# A minibinder on a SnoaL-like domain from Herbaspirillum

The surface covered by this binder belongs to a SnoaL-like domain-containing protein from Herbaspirillum and is formed by a helix, several strands and nearby loops. The binder, a helical chain of 71 residues, meets it mainly through its first and third helices.

Target sequence: MSNLEQRVAALEAAEAIRQLKARYASLADQKYTTNYQRQPPLRMEKIALAQAACFTEDAIWEGGAEFGASLVGRDALAQWFMRSPWCYALHYYGSPEISVEGDVASARWRLWQIALREQTKKAVLLGALTYEEYARDQQGQWLCSRMRFEQTQMLPIDAGAFPLVTSFEQITDAAVRASSSTHL

Starting binder: MERFKSDKEFNEAMFKAFDLLLEGNPEGKAAVFRVADRASADQAKALAWYTGFFYGVPFSEEELKEIASRR

Co-folded model of the target and the binder:
């Protein structure tokens, strides 16, 4: 492989990894409706399986534990992904440091996430760093082979005396009703 | 105290306990502690991390530390 071909392959790998992570985050957010409800069980399972498909068959998920995986393989990941404590979440993965070496890669991501707890409807901000490994399969597809959470912080959001608006539709409806009242 | 025979068995028990938590079942917290009683040291650390998503509802920081330290 020429030097130019190697450089193009590395750039394409990095872009494929960014798209993979974007797809993973998008799927994670699709578990919730615009009305702050978890998807029904059959749709939740479908989304969880699609999330797990972002990973290799033998992928390792490490939730900050030391060495040794607590969840190994797509089936275990799908089972975990079905079980959300949220009724809403929005994931932002950014600022990746990606290193590609042939058919393997690694990255470090910054995560922040807004979520609403299913049971209390209270908001949290979750922050984390992730270390991730990727492998290219024989068909040229890049998949995540390891995800490790290195730092995880959870900040409850307390609005105090001020009202919170949890959806754009609620803001729009309030503005429309207020305008109608003042119009009369 | 009967340890789990595999990580797969541990994961299945953990997920059943989490199903109770997700339903809002008051037995869910006790179910997590019963899983912790059978966990290896590595499994207990993992259980505590996953249970951390339920911090404040219903688990306290002290309870999460207790789960992590079980043997």
């Amino acid at each position: 492989m020429s030097n130019l071909e190697q450089r193009v392959a590395a750039l394409e790998a990095a872009e494929a990894i960014r798209q993979l992570k974007a797809r993973y985050a998008s799927l994670a957010d699709q578990k919730y409706t615009t009305n702050y409800q978890r998807q029904p069980p059959l749709r939740m399972e479908k989304i969880a399986l699609a999330q797990a498909a972002c990973f290799t068959e033998d992928a390792i998920w490490e939730g900050g534990a030391e060495f040794g995986a607590s969840l190994v393989g797509r089936d275990a990941l799908a089972q975990w992904f079905m079980r959300s404590p949220w009724c809403y979440a929005l994931h932002y993965y950014g600022s990746p440091e990606i290193s590609v070496e042939g058919d393997v890669a690694s990255a470090r991501w910054r995560l922040w996430q807004i979520a609403l707890r299913e049971q209390t409807k209270k908001a949290v901000l979750l922050g984390a760093l992730t270390y991730e490994e990727y492998a290219r399969d024989q068909q040229g597809q890049w998949l995540c082979s390891r995800m490790r959470f290195e730092q995880t912080q959870m900040l409850p959001i307390d609005a105090g005396a001020f009202p919170l608006v949890t959806s754009f539709e609620q803001i729009t409806d309030a503005a429309v009703r207020a305008s109608s009242s003042t119009h009369l | 105290m009967e340890r789990f025979k595999s990580d797969k068995e541990f994961n299945e028990a953990m997920f059943k306990a989490f199903d109770l938590l997700l339903e809002g079942n008051p037995e869910g917290k006790a179910a997590v502690f019963r899983v912790a009683d059978r966990a290896s040291a590595d499994q207990a650390k993992a259980l505590a991390w996953y249970t951390g998503f339920f911090y404040g509802v219903p688990f306290s920081e002290e309870e999460l530390k207790e789960i992590a330290s079980r043997r």

All structures here are computed, and so is every judgment that a mutation strengthens, weakens or preserves binding. Mutations are always in the binder.

## The third helix and binder position 11

Trial 1 combines p.Trp49Gln and p.Phe53Tyr. Trp49 lies against the target's Gly63 and Phe149. Phe53 touches target Trp80, Trp86 and Leu126, and its backbone hydrogen-bonds to Arg117. The variant's complex with the target is predicted to be far weaker than that of the starting design. No reliable placement of the binder emerges. Both mutations add polarity to a largely nonpolar contact, but this trial cannot separate their effects.

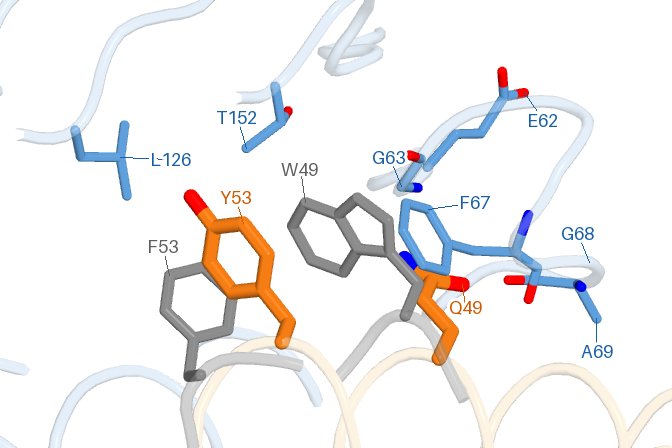
Close-up of p.Trp49Gln and p.Phe53Tyr, with old side chains in gray, new ones in orange and target residues, including Gly63, Phe67 and Leu126, in blue. The close-ups each come from a single predicted structure, whose polar contacts are dashed; a bond that most other predictions lack is treated as absent in the text.

Trial 2 pairs p.Asn11Ser in the first helix with p.Ala46Glu in the third. Asn11 touches the target's Leu71, while Ala46 has no consistent partner. Our calculations indicate that the pair strongly disfavors complex formation. Again the binder finds no dependable position. A poorly accommodated charge at 46 could be responsible, as could the shorter side chain at 11.

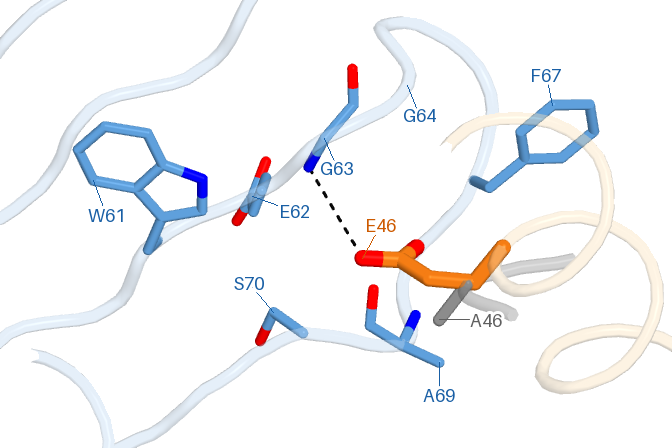
Close-up of p.Ala46Glu with target residues including Trp61, Glu62, Phe67 and Ser70.

Trial 3 tests p.Trp49Gln alone, removing the indole ring that rests on target Gly63 and Phe149. Carrying this mutation, the binder is expected to bind far worse than the starting design. Its placement is uncertain, so this mutation suffices to produce a loss like that in trial 1. Glycine leaves the target's backbone exposed, and a broad, flat ring probably covers it in a way that glutamine cannot.

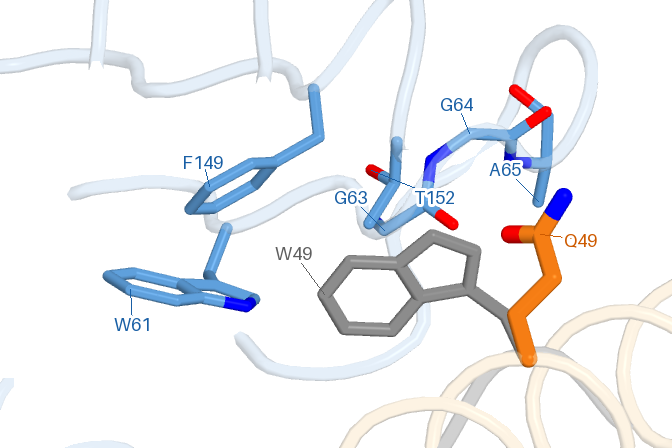
Close-up of p.Trp49Gln, with the variant laid onto the earlier design's pose, near target Trp61, Gly63 and Phe149.

Trial 4 introduces p.Tyr55Ile in the third helix, where Tyr55 hydrogen-bonds through its backbone to the target's Arg117. Our model suggests that the mutation has little effect on recognition of the target. Ile55 only grazes Arg117, while binder Leu22 gains a backbone hydrogen bond to target Gln119. The tyrosine ring seems to contribute little at this stage. The starting design remains the best design so far.

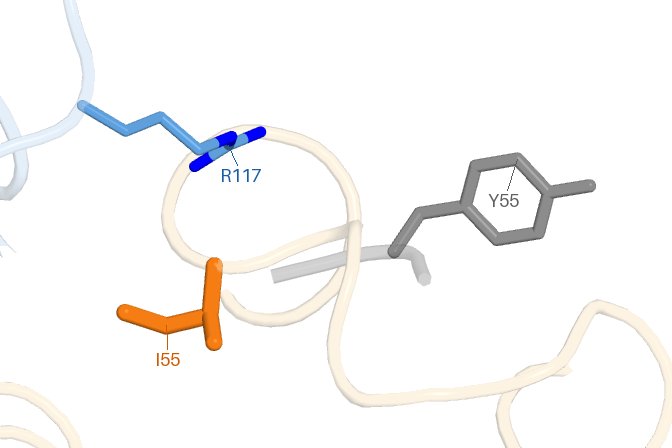
Close-up of p.Tyr55Ile beside target Arg117, with the old binder laid onto the new pose.

## Around the target's Trp61, Leu71 and Trp80

Trial 5 makes p.Tyr50Ile, replacing a third-helix ring that contacts target Trp61, Leu71 and Trp80. Predicted binding after this mutation is improved. Ile50 keeps Leu71 and Trp80 and trades Trp61 for Ser70. Binder Ala46 now reaches target Ser70, Trp49 reaches Glu62 and Phe53 reaches Phe149, although Asn11 leaves Leu71. A smaller nonpolar side chain may let the helix settle closer. The mutation is carried forward.

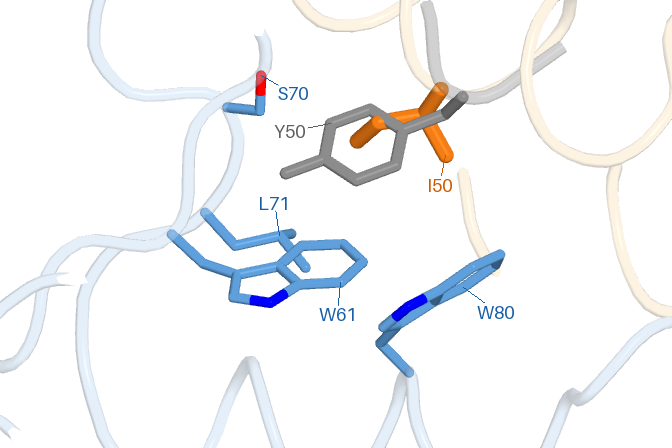
Close-up of p.Tyr50Ile with target Trp61, Ser70, Leu71 and Trp80.

Trial 6 adds p.Ala46Phe, at an alanine that now touches the target's Ser70. The modelled complex is tighter than that of the best design so far. Phe46 contacts target Trp61, Ala69, Ser70 and Leu71 and forms a backbone-to-backbone hydrogen bond with Phe67. Binder Asp42 picks up Gly68, and Ile50 shifts from Ser70 to Trp61. The ring probably fills space that alanine leaves empty and helps hold the target's loop against the helix. Phe46 is kept.

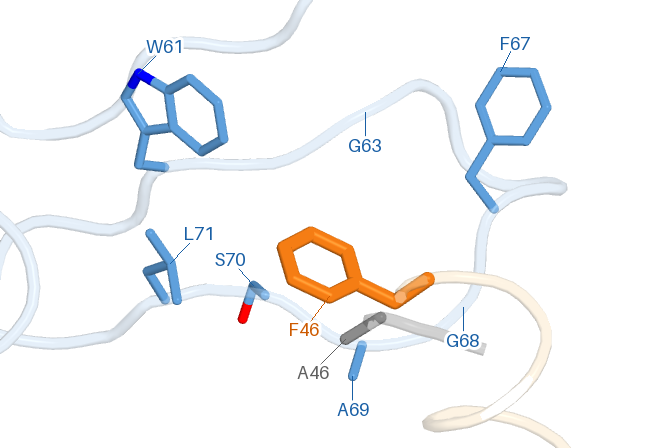
Close-up of p.Ala46Phe with target residues including Trp61, Phe67, Ala69, Ser70 and Leu71.

Trial 7 is p.Ile50Phe, at a residue now resting on target Trp61 and Trp80. Our calculations indicate that it disfavors complex formation. Phe50 retains both tryptophans and adds Leu71, but in the first helix Phe18 loses target Trp80, Leu22 loses Arg38 and Phe15 loses its backbone hydrogen bond to Arg83. Since tyrosine also fares worse than isoleucine here, ring bulk is a likelier problem than the hydroxyl. Ile50 stays.

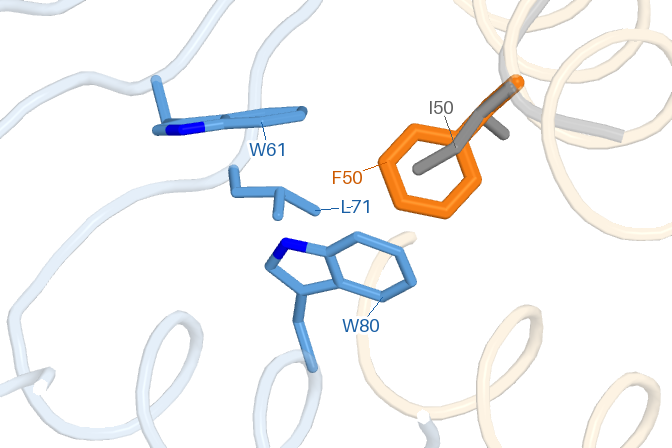
Close-up of p.Ile50Phe with target Trp61, Leu71 and Trp80.

## The strands and the loop around the target's Gln119

Trial 8 joins p.Phe18Tyr with p.Val57Leu. Phe18, in the first helix, touches target Trp80, and Val57, in the third, touches Arg117. With both mutations, the binder is predicted to bind far worse than the best design so far. Tyr18 still meets Trp80, Leu57 moves to Thr120, and binder Leu21 loses its backbone hydrogen bond to Gln119. A buried hydroxyl or a poorly fitting leucine could be the cause. Neither mutation is kept.

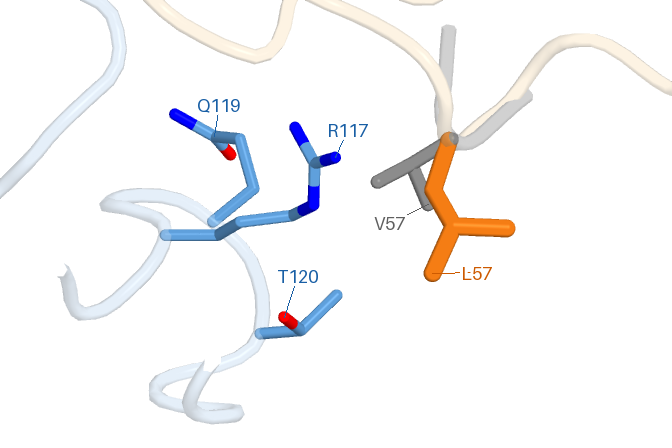
Close-up of p.Val57Leu with target Arg117, Gln119 and Thr120.

Trial 9 makes p.Phe53Thr. By now the Phe53 ring lies against the target's Leu126, Thr152 and Met154. Our model suggests that the mutation enhances recognition of the target. Thr53 only brushes Thr152 and Met154, and no new contact appears elsewhere, so the contacts do not explain the gain. Relief of crowding is one possibility. Thr53 is carried forward.

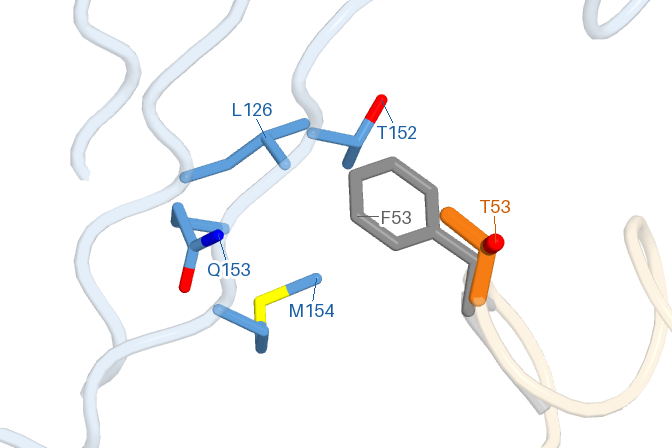
Close-up of p.Phe53Thr with target Leu126, Thr152, Gln153 and Met154.

Trial 10 tries p.Leu21Ile in the first helix, where the backbone of Leu21 hydrogen-bonds to target Gln119. Computed binding is essentially unchanged. Ile21 keeps that bond, as suits an interaction that needs no particular side chain. Hydrogen bonds from binder Phe46 to target Phe67 and from Tyr55 to Arg83 disappear without evident cost. Leu21 is retained.

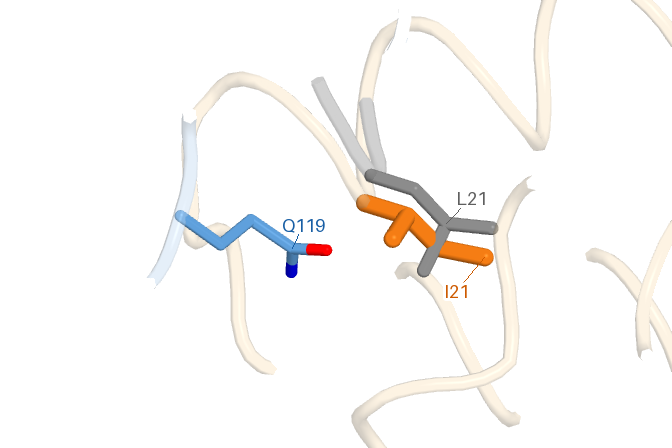
Close-up of p.Leu21Ile beside target Gln119.

Trial 11 combines p.Gly28Ala in the second helix with p.Pro58Glu in the third. Neither original residue touches the target consistently. The resulting complex is predicted to be tighter than that of the best design so far. Ala28 remains off the interface and Glu58 just reaches target Gln119. Elsewhere, binder Leu22 gains Arg83, Lys45 gains Gly68 and Phe54 gains Phe149. Alanine and glutamate favor helices more than glycine and proline do, so the benefit may lie in the binder's own fold. Both are kept, and neither can be credited alone.

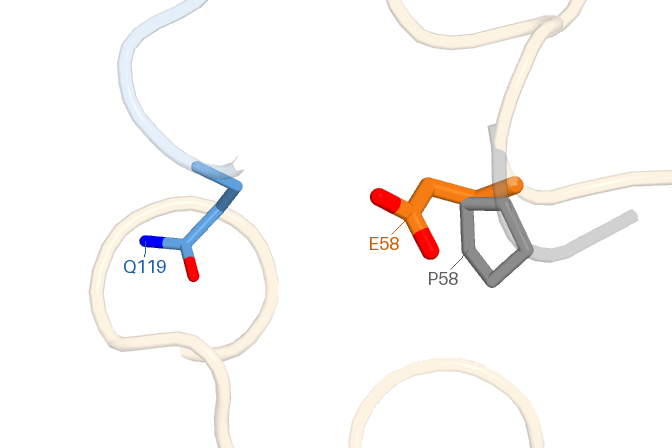
Close-up of p.Pro58Glu beside target Gln119.

## The loops around the target's Phe67 and Pro85

Trial 12 pairs p.Leu22His with p.Trp49Tyr. Leu22 contacts target Arg38, Arg83, Pro85 and Glu118, with a backbone hydrogen bond to Gln119. Trp49 now spans Trp61, Glu62, Gly63, Phe67 and Phe149. Our calculations indicate that the pair strongly disfavors complex formation. His22 has no stable partner, Tyr49 retains only Phe67, and binder Asp42 and Lys45 lose their holds on Ala69 and Gly68. The result fits a need for the full indole at 49, but the histidine may be equally costly. The pair is dropped.

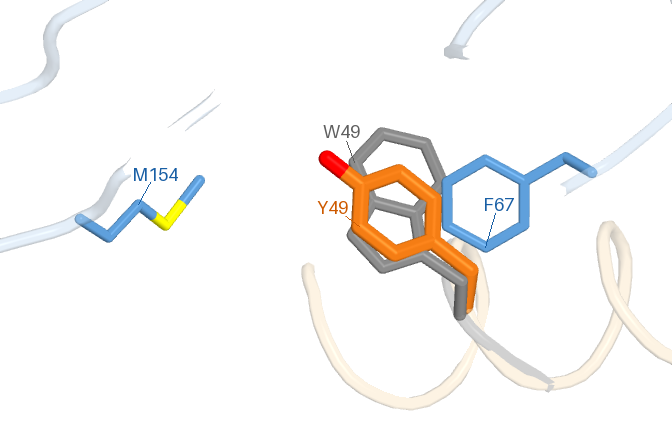
Close-up of p.Trp49Tyr with target Phe67 and Met154, with the old binder laid onto the new pose.

Trial 13 makes p.Gly24Thr and p.Tyr55Lys. Gly24, in a binder loop, hydrogen-bonds through its backbone to target Gln119. Tyr55 now lies against Trp80 and Pro85 and hydrogen-bonds to the backbone of Arg83. Carrying both mutations, the binder is expected to bind far worse than the best design so far. Thr24 loses the hydrogen bond, and Lys55 keeps only Pro85. Threonine may restrict the loop, or lysine may sit badly near the target's arginines. The earlier tolerance of Ile55 dates from before Tyr55 made these contacts, so it does not settle the question. Both original residues stay.

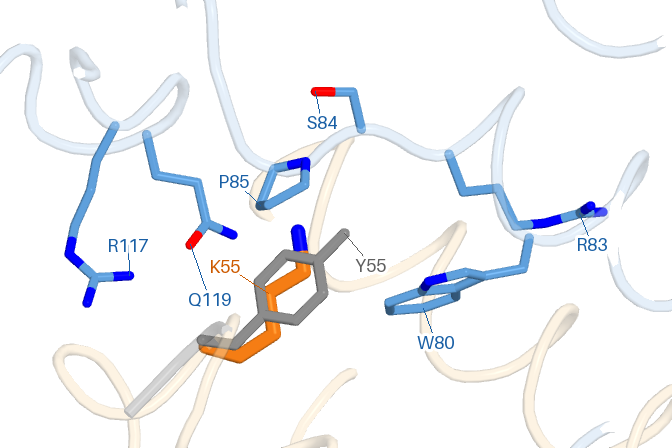
Close-up of p.Tyr55Lys with target residues including Trp80, Arg83, Pro85 and Arg117.

Trial 14 introduces p.Phe46Arg, replacing the ring that contacts target Trp61, Ala69, Ser70 and Leu71 and whose backbone bonds to Phe67. Our model suggests that this greatly hinders recognition of the target. Arg46 touches Ser70 and Leu71 and hydrogen-bonds to the Ser70 backbone, but Trp61, Phe67 and Ala69 are lost. Binder Asp42 and Lys45 also let go of Gly68. The site appears to prefer nonpolar bulk to charge, which would also fit the variant containing Glu46. Phe46 stays.

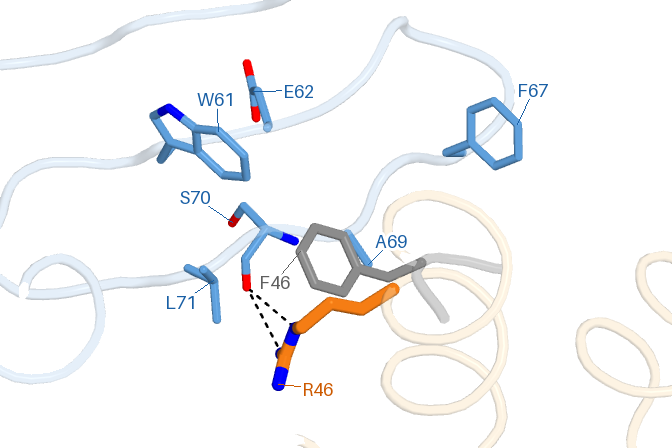
Close-up of p.Phe46Arg with target residues including Trp61, Phe67, Ala69, Ser70 and Leu71.

Trial 15 is p.Phe54Asn in the third helix. Phe54 sits among target Trp61, Trp80, Pro85 and Phe149, and its backbone hydrogen-bonds to Arg117. Predicted binding after this mutation is sharply reduced. Asn54 touches only Trp80, and binder Leu22 loses Arg38 and Glu118. A new salt bridge from binder Glu58 to Arg117 does not compensate. A small polar amide probably leaves this aromatic pocket underfilled, and Phe54 is retained.

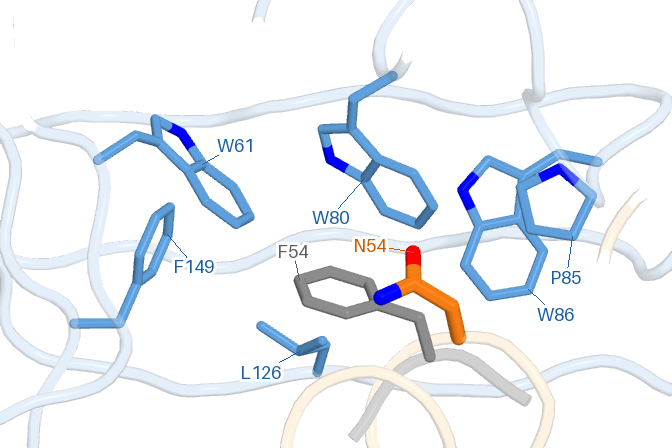
Close-up of p.Phe54Asn with target residues including Trp61, Trp80, Pro85 and Phe149.

## The interface as a whole

The best design overall comes from trial 11 and carries p.Gly28Ala, p.Ala46Phe, p.Tyr50Ile, p.Phe53Thr and p.Pro58Glu. It is predicted to bind far better than the starting design, with a confidently modelled interface.

Final binder: MERFKSDKEFNEAMFKAFDLLLEGNPEAKAAVFRVADRASADQAKFLAWITGTFYGVEFSEEELKEIASRR

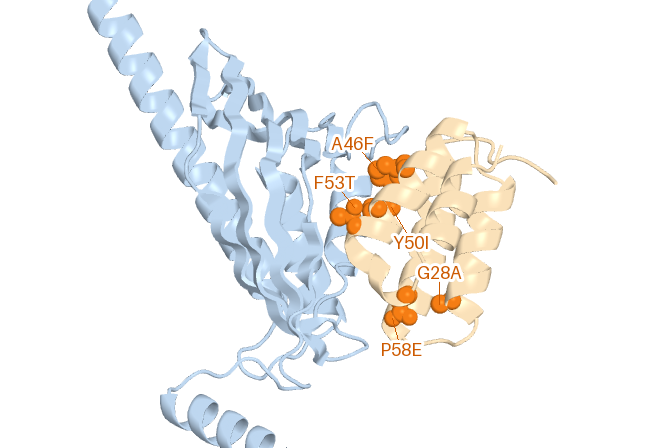
The whole final complex, with the target in pale blue, the binder in pale orange and side chains that differ from the start as orange spheres.

The predictions favor a third helix that presents large nonpolar rings at binder positions 46, 49 and 54. Phe46 fits between the target's Trp61 and the loop from Phe67 to Leu71, Trp49 covers Gly63 and Phe149, and Phe54 lies among Trp61, Trp80, Pro85 and Phe149. Between these rings, smaller side chains do better, with isoleucine preferred at 50 and threonine at 53. Alanine at 28 and glutamate at 58 are favored as a pair.

In the first helix, Phe15 and Phe18 rest on target Trp80, Asp19 forms a salt bridge with Arg83, and Leu22 lies by Pro85. Evidence for keeping these, along with Gly24, Tyr55 and Val57, comes mainly from modelled contacts or paired mutations and is less firm. The predictions argue most clearly against polar or charged replacements for the rings at 46, 49 and 54, and against a bulky phenylalanine or tyrosine at 50 and phenylalanine at 53.